A proline on the surface of olivetolic acid cyclase, from Cannabis sativa, sits where the heavy and light chains of a designed antibody Fv meet, and both chains touch it.

The target sequence is: MAVKHLIVLKFKDEITEAQKEEFFKTYVNLVNIIPAMKDVYWGKDVTQKNKEEGYTHIVEVTFESVETIQDYIIHPAHVGFGDVYRSFWEKLLIFDYTPRK

The starting design is: VH: DVQLQESGPSLVKPSQTLSLTCSVTGDSITSFIWSWIRKFPGNRLEYMGYVLNPTYAHYNPSLKSRISITRDTSKNQYYLDLNSVTTEDTATYYCANDGEGYWGQGTLVTVSA VL: DIVLTQSPATLSVTPGNSVSLSCRASQSIRDGLHWYQQKSHESPRLLIKFASQSLSGIPSRFSGSGSGTDFTLSINSVETEDFGMYFCQQPHSWPFTFGGGTKLEIK

In silico complex, binder last:
């Protein structure tokens, strides 16, 4: 059963646009390294209906199951990404769900 | 297109440090995982470690206290240092981009008195 | 460490025939397996990633299948340029490991 891993984030004020692009380019490249990651998309909030909440960006990752999310979490490339980039964000909101129609 | 080229000495004495350079052309080393892999006589391959932007490195536990992988983004190069070598470190050393599957042509390093 | 066992060690084939190469993992790696080809005096070339994903520039006669512990690289209608060494590699769990290889040679 496919699972969508959503990360809604706000960067710290001092993070530049170039640093944000580096962040996302590096994260997206993890799909080429971490077997559990099946697909990745990211983007900016285009309607800004939640501007007061401060979140500006979203990442969507597809996993084949909840169990494979654990494989991703402990994968050294994901751990290394976290070690490098956790100082970039002010806050995150994470949802894992199975899409329903 | 991405090209990788290993360079360094072909002969190193036991107990010395083996130092190799990987020169990358066709892409920047700042956004990918860059690794060192070696092939022993008899076709056994060993994944030695990798470096990730900015300078996160992850090493095979079999080499942990002896290995260092670093980079210089201004030269678009990354490096292998393997300390305290023995004859068992004789191998062909490759640099590689794991995500894209590009490898250098390899350089044979012989450890001999 | 995850041990990858490749079989057979050597596979002799007449060009035009099809072959299958086996890689078995000591524990489940799900679909986390890559296949490489290495010809004499050349660098390895990535053929298949994540068990079955094809790559641009790789002939369609190469295909991969399997998941968990048992994986197969298939070569339909082997061509003379296909002879050489084939390695499987797992990027699933650290440290990443390689199989011992299968030599594909002309019969």
């Amino acid at each position: 059963m496919a699972v969508k891993h959503l990360i809604v984030l706000k960067f710290k004020d001092e993070i530049t646009e170039a640093q944000k692009e580096e962040f996302f380019k590096t994260y997206v490249n993890l799909v080429n390294i971490i077997p559990a990651m099946k697909d990745v998309y990211w983007g900016k909030d285009v309607t800004q209906k939640n501007k007061e909440e401060g979140y500006t960006h979203i990442v969507e990752v597809t996993f084949e199951s909840v169990e494979t999310i654990q494989d991703y979490i402990i994968h050294p490339a994901h751990v290394g990404f976290g070690d490098v980039y956790r100082s970039f964000w002010e806050k995150l909101l994470i949802f894992d769900y199975t899409p329903r129609k | 297109d991405v090209q990788l080229q290993e360079s360094g000495p072909s002969l190193v004495k036991p107990s010395q440090t083996l130092s190799l350079t990987c020169s990358v052309t066709g892409d920047s080393i700042t956004s990918f995982i860059w690794s060192w892999i070696r092939k022993f006589p008899g076709n056994r391959l060993e994944y030695m470690g990798y470096v990730l932007n900015p300078t996160y490195a992850h090493y095979n536990p079999s080499l942990k206290s002896r290995i260092s992988i670093t980079r210089d983004t201004s030269k678009n190069q990354y490096y292998l240092d393997l300390n305290s070598v023995t004859t068992e470190d004789t191998a062909t050393y490759y640099c590689a981009n794991d995500g894209e599957g590009y490898w250098g042509q390899g350089t044979l390093v012989t450890v001999s008195a | 460490d995850i041990v990858l066992t490749q079989s057979p060690a050597t596979l002799s084939v007449t060009p035009g025939n099809s072959v299958s190469l086996s890689c078995r993992a000591s524990q489940s790696i799900r679909d986390g397996l890559h296949w490489y080809q290495q010809k004499s005096h050349e660098s390895p070339r990535l053929l298949i990633k994540f068990a079955s994903q094809s790559l641009s520039g790789i002939p369609s006669r190469f295909s991969g299948s399997g998941s968990g512990t048992d994986f197969t690289l298939s070569i339909n209608s082997v061509e003379t340029e296909d002879f050489g060494m084939y390695f499987c590699q797992q990027p699933h769990s650290w440290p990443f490991t390689f199989g011992g290889g299968t030599k594909l040679e002309i019969k």

All structures and binding outcomes here are computed, and none has been checked by experiment. Numbering runs sequentially along each chain and follows no antibody scheme. Each variant is made from the baseline, the best design so far.

Problem: Compare the baseline with a variant carrying heavy-chain Gly99 to Asp, light-chain Phe50 to Tyr and light-chain Pro91 to Arg. Which is predicted to bind more tightly?

Solution: The baseline, by far. Its Phe50 lies against target Asn32, Ile34 and Pro35, its Pro91 meets target Pro35 and His75, and its Gly99 grazes target Asn32 and Ile33. The variant cannot be placed reliably. Larger, more polar groups may crowd this patch, but no single substitution can be blamed.

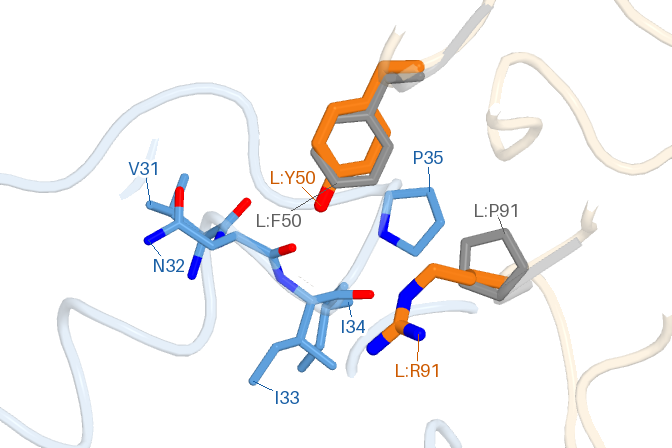
Light-chain Phe50 to Tyr and Pro91 to Arg are overlaid on the earlier pose near target Asn32 through Pro35, with old side chains gray, new ones orange and the target blue. Each close-up shows one of several predicted models, with close polar atoms joined by dashes; the discussion ignores those that don't recur across predictions.

Problem: Do heavy-chain Ser31 to Ala, Ile33 to Tyr and His58 to Leu together strengthen the predicted hold on the target?

Solution: Yes, and this variant becomes the baseline. Heavy-chain Ile33 touches only target Ile33, whereas the tyrosine also reaches target Leu30 and Ala77 and hydrogen bonds to the Ala77 backbone. Ala31 shifts a backbone hydrogen bond from target Asn29 to Thr26, and Leu58 keeps the contact with target Pro76. Heavy-chain Asn53 loses its hydrogen bonds to target Glu22 and Tyr85. The gain belongs to the three substitutions jointly.

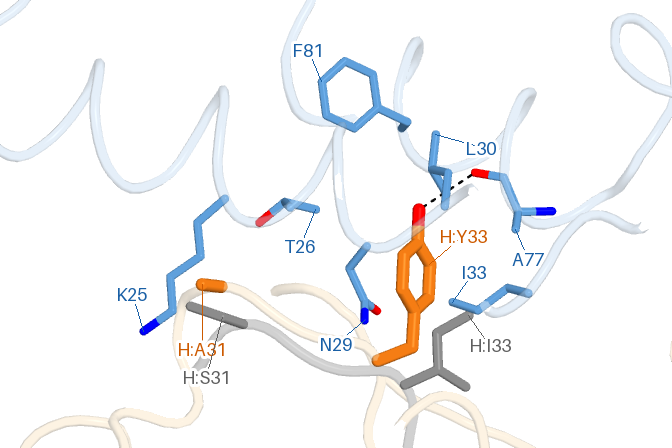
Heavy-chain Ile33 to Tyr and Ser31 to Ala appear with target Thr26, Leu30, Ile33 and Ala77.

Problem: Do heavy-chain Phe32 to Leu, Tyr50 to Arg and Leu52 to Val damage predicted binding?

Solution: They do, severely, leaving no dependable pose. In the baseline, Phe32 rests on target Lys25 and Asn29, Tyr50 skims target Pro76 and Ala77, and Leu52 meets target Val84. Reduced packing or a charge beside nonpolar residues could be responsible.

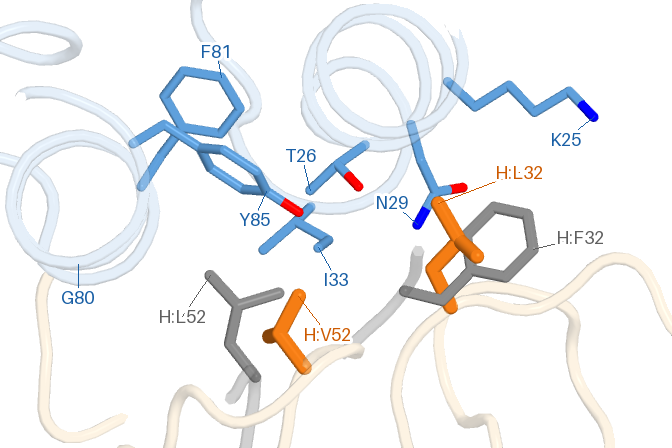
Heavy-chain Phe32 to Leu and Leu52 to Val appear with target Lys25, Asn29 and Gly80.

Problem: Which is predicted to bind more tightly, the light-chain Trp94 to Leu variant or the baseline?

Solution: The baseline, by a wide margin. Trp94 lies against target Pro76, and aromatic faces generally pair well with proline rings. Leucine probably cannot replace that broad surface, though the variant's placement is too uncertain to tell.

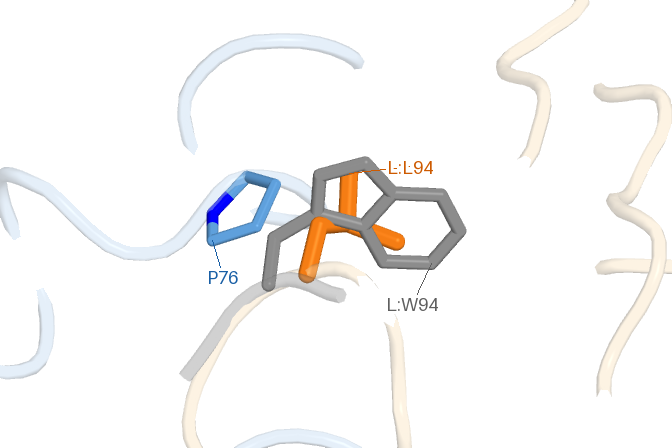
Light-chain Trp94 to Leu is shown beside target Pro76.

Problem: Does light-chain Gly32 to Asn strengthen the modelled grip?

Solution: No, predicted binding gets far weaker, and no convincing complex emerges. The glycine only brushes target Pro35, so lost contacts explain little. There may be no room for a side chain.

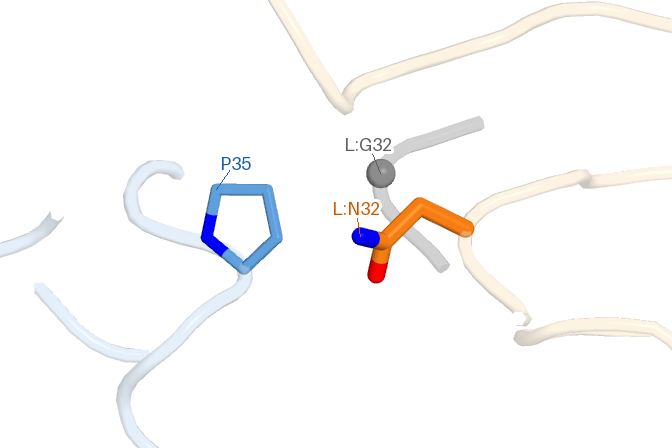
Light-chain Gly32 to Asn is shown beside target Pro35.

Problem: Does light-chain Arg30 to Tyr harm predicted binding?

Solution: It does, badly. Arg30 lies along target Thr68 and Asp71 and forms a salt bridge with the aspartate. A rigid, neutral ring cannot supply that charge pairing, which may be why the variant lacks a reliable pose.

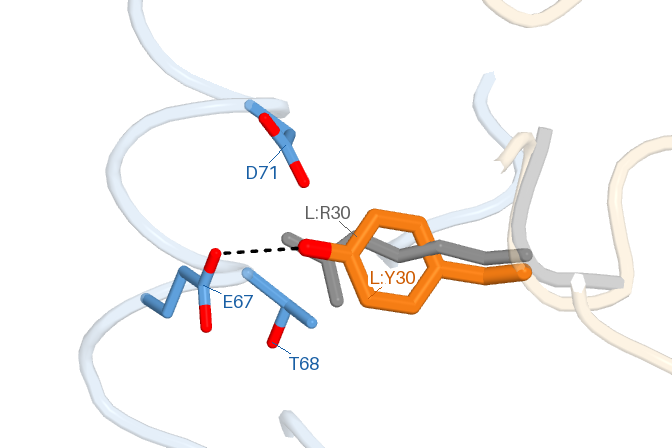
Light-chain Arg30 to Tyr appears with target Glu67, Thr68 and Asp71.

Problem: Compare light-chain His92 to Phe with the baseline: which has the tighter computed binding?

Solution: The variant, which becomes the baseline. The histidine only grazes target Pro35, Asp71 and His75, while phenylalanine settles against Pro35 and Asp71. A somewhat larger, less polar ring appears to fill this space better.

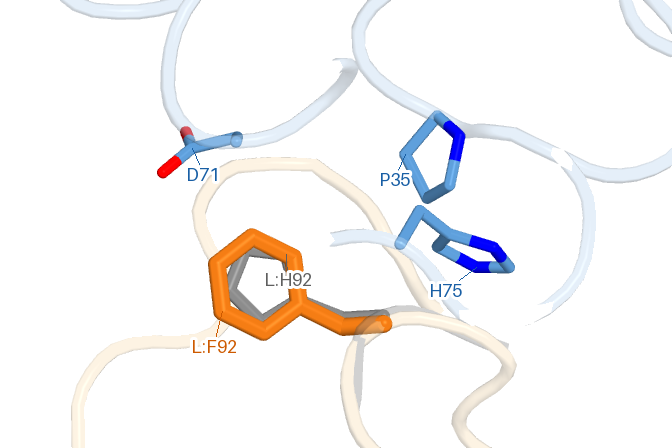
Light-chain His92 to Phe appears with target Pro35, Asp71 and His75.

Problem: Does heavy-chain Leu52 to Val, on its own, strengthen the predicted hold?

Solution: No, it weakens it. Both side chains touch target Val84, so the contacts do not explain the loss. The shorter valine may fit less snugly.

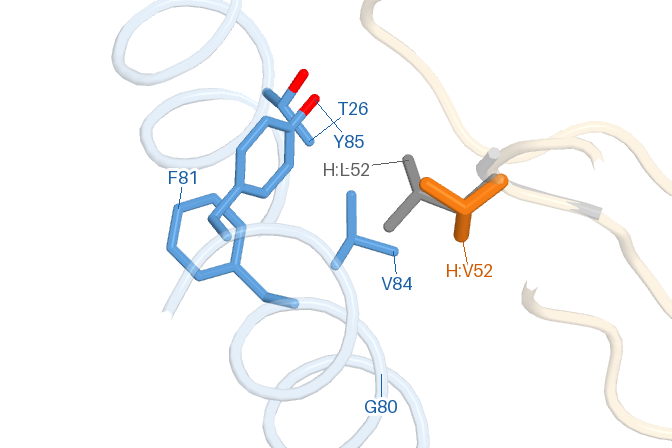
Heavy-chain Leu52 to Val is drawn with target Gly80, Phe81 and Val84.

Problem: Does modelled binding suffer from heavy-chain Ala31 to His combined with light-chain Lys49 to Asn and Pro91 to Asn?

Solution: It does, greatly. In the baseline, Ala31 touches target Lys25, Lys49 hydrogen bonds to target Asn32, and the Pro91 backbone bonds to target His75. Losing lysine's reach or proline's rigidity could matter, but the variant gives no trustworthy structure and the effects cannot be separated.

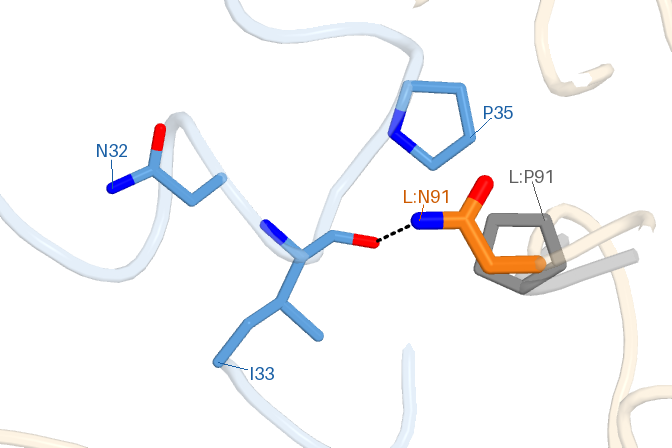
Light-chain Pro91 to Asn is drawn with target Asn32, Ile33 and Pro35.

Problem: Which is expected to bind more tightly, the light-chain Asp31 to Pro variant or the baseline?

Solution: The baseline, by a long way. Asp31 forms a salt bridge with target Lys38, although it also sits near the like charge of target Glu64. Proline removes the bridge and may distort the loop; no clear binding mode is found.

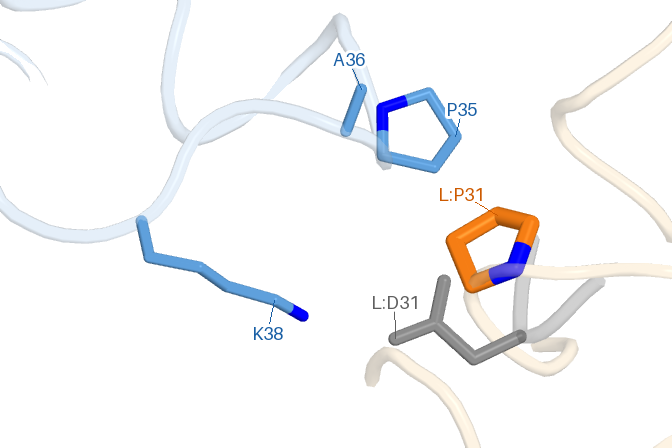
Light-chain Asp31 to Pro appears with target Pro35, Ala36 and Lys38.

Problem: Does light-chain Phe92 to Ile improve predicted binding?

Solution: No, it falls sharply, and the variant has no credible pose. Phe92 covers target Pro35 and Asp71. Isoleucine is also hydrophobic, so the flat shape of the ring seems to matter.

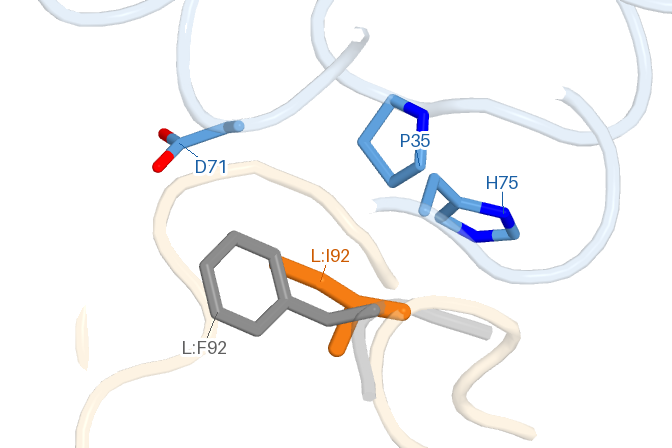
Light-chain Phe92 to Ile is shown with target Pro35, Asp71 and His75.

Problem: Do heavy-chain Tyr56 to Ile and Glu100 to Tyr, with light-chain Phe92 to His, damage computed binding?

Solution: They do, heavily, and the new contacts cannot be determined. Baseline Tyr56 touches target Gly80 and Val84 and hydrogen bonds to the Pro76 backbone, while Glu100 bonds to target Asn32. Restoring His92 undoes an earlier gain, but all three substitutions may contribute.

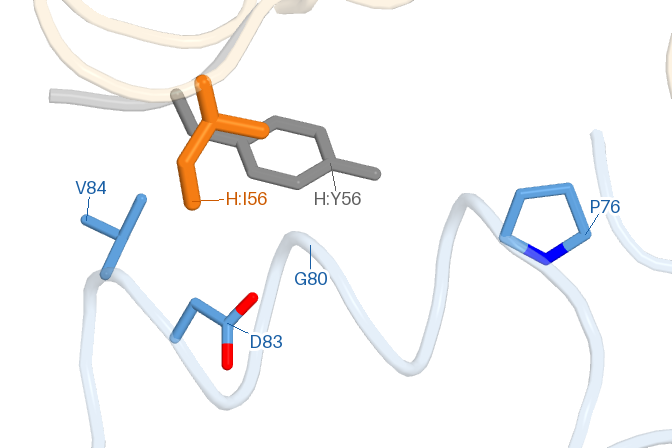
Heavy-chain Tyr56 to Ile appears with target Pro76, Gly80, Asp83 and Val84.

Problem: Compare light-chain Arg30 to Met with the baseline: which is predicted to hold more tightly?

Solution: The baseline does. Methionine keeps the packing against target Thr68 and Asp71 but loses the salt bridge. The setback is smaller than with tyrosine, suggesting that a flexible chain and a positive charge both help.

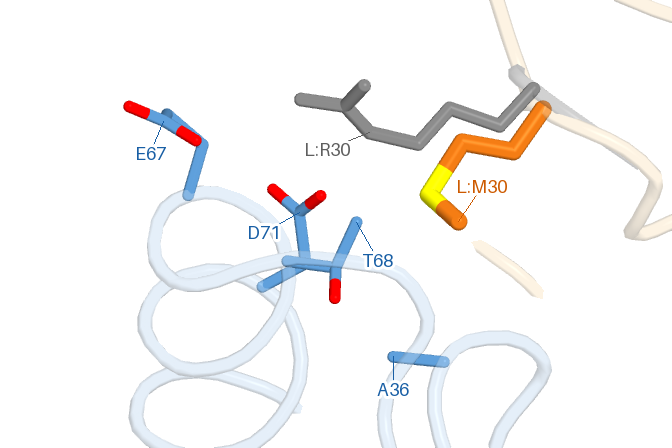
Light-chain Arg30 to Met is drawn with target Glu67, Thr68 and Asp71.

Problem: Do heavy-chain Thr30 to Ser and Gly99 to Asp, with light-chain Phe96 to His, strengthen the modelled hold?

Solution: No, it becomes much weaker, with no settled pose. Thr30 and Gly99 hardly reach the target, whereas Phe96 rests on target His75 and Pro76. A more polar ring or the added charge could hurt. Asp99 now features in two poor variants, neither of which isolates it.

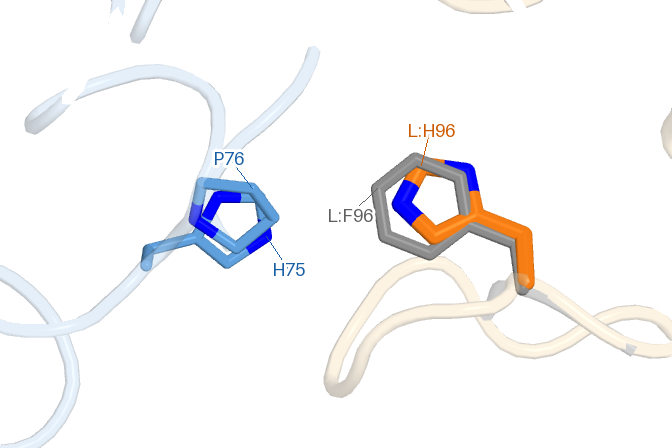
Light-chain Phe96 to His is overlaid on the earlier pose beside target His75 and Pro76.

Problem: Does heavy-chain Phe32 to Gly damage predicted binding?

Solution: It doesn't; predicted binding improves greatly, and the variant becomes the baseline. The ring's contacts with target Lys25 and Asn29 give way to a backbone hydrogen bond with target Thr26. Heavy-chain Ala31 gains contact with target Glu22, although heavy-chain Tyr56 loses its bond to target Pro76. Removing the side chain plausibly lets the loop approach the target helix more closely, which the leucine tried earlier might not allow.

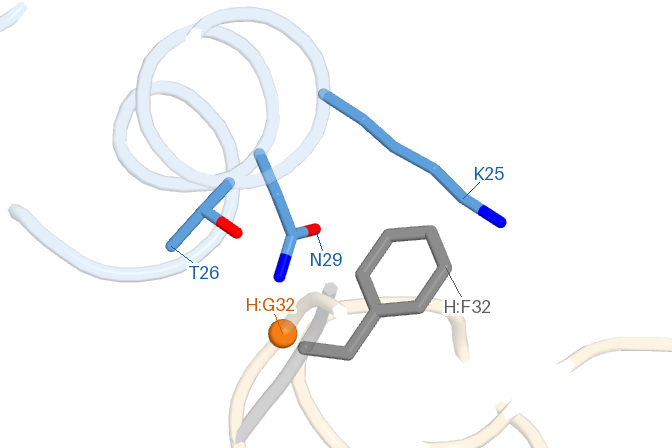
Heavy-chain Phe32 to Gly appears with target Lys25, Thr26 and Asn29.

Problem: Which has the tighter modelled binding, the heavy-chain Tyr33 to Leu variant or the baseline?

Solution: The baseline, by far. Tyr33 spans target Thr26, Leu30, Ile33 and Ala77 and bonds to the Ala77 backbone, while leucine reaches only target Ile33. Neighboring contacts go too, including the heavy-chain Gly32 hydrogen bond, so the tyrosine appears to anchor the loop.

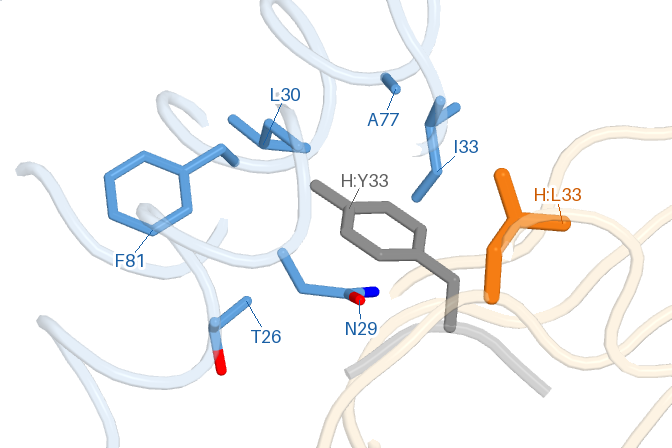
Heavy-chain Tyr33 to Leu is shown with target Thr26, Leu30, Ile33 and Ala77.

Problem: Does heavy-chain Asn53 to Gly strengthen the predicted hold?

Solution: Yes, and the substitution is carried forward. Asparagine leans on target Val84, which glycine scarcely touches, but heavy-chain Thr30 now meets target Glu22. Light-chain Pro91 loses its packing with target Pro35. These exchanges do not clearly explain the gain; less bulk may let the heavy-chain loops seat better.

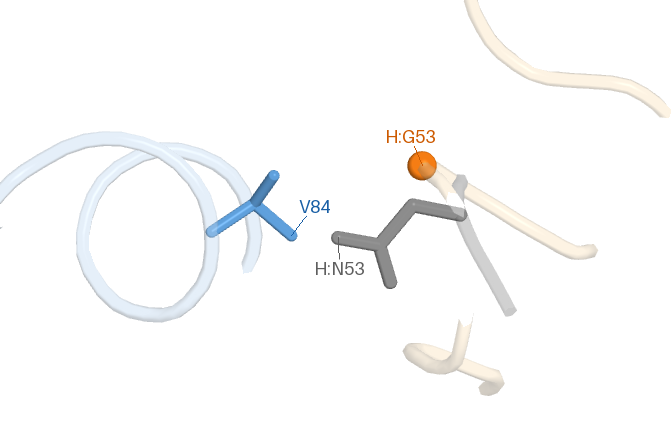
Heavy-chain Asn53 to Gly is shown beside target Val84.

Problem: Does heavy-chain Tyr56 to Gln harm computed binding?

Solution: It does, severely. Tyrosine covers target Gly80, Asp83 and Val84, and glutamine keeps only the last two. A glycine leaves a flat patch on a helix, which a ring probably covers better than a slim polar chain.

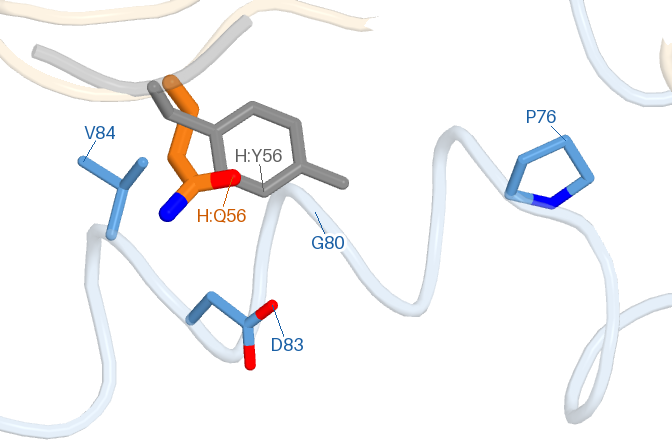
Heavy-chain Tyr56 to Gln is drawn with target Gly80, Asp83 and Val84.

The best design overall, predicted to bind far better than the start, is: VH: DVQLQESGPSLVKPSQTLSLTCSVTGDSITAGYWSWIRKFPGNRLEYMGYVLGPTYALYNPSLKSRISITRDTSKNQYYLDLNSVTTEDTATYYCANDGEGYWGQGTLVTVSA VL: DIVLTQSPATLSVTPGNSVSLSCRASQSIRDGLHWYQQKSHESPRLLIKFASQSLSGIPSRFSGSGSGTDFTLSINSVETEDFGMYFCQQPFSWPFTFGGGTKLEIK

It carries heavy-chain Ser31 to Ala, Phe32 to Gly, Ile33 to Tyr, Asn53 to Gly and His58 to Leu, plus light-chain His92 to Phe. Its interface is modelled with confidence.

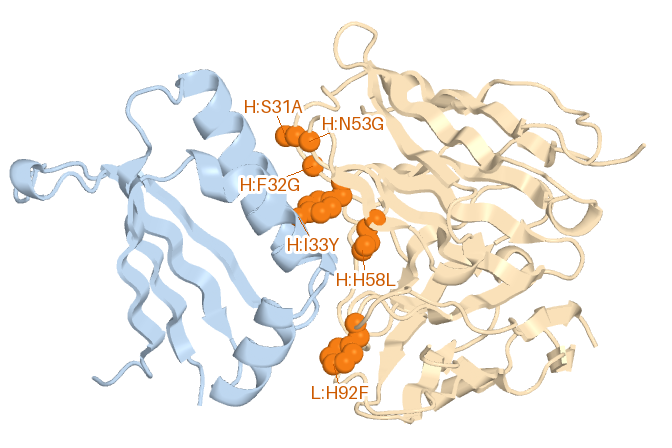
The final complex shows the target in pale blue and the binder in pale orange, with side chains that differ from the start as orange spheres.

Against this target, the predictions favor aromatic rings on the helices and prolines: heavy-chain Tyr33 between target Leu30 and Ala77, heavy-chain Tyr56 over target Gly80, light-chain Phe92 on target Pro35 and light-chain Trp94 on target Pro76. They also favor complementary charges, with light-chain Arg30 facing target Glu67 and Asp71, and light-chain Asp31 facing target Lys38. Glycine is preferred at heavy-chain positions 32 and 53 and light-chain position 32, and leucine over valine at heavy-chain position 52. They argue against replacing those four rings with nonaromatic side chains, removing the light-chain salt bridges, or adding bulk where the loops pass close to the target.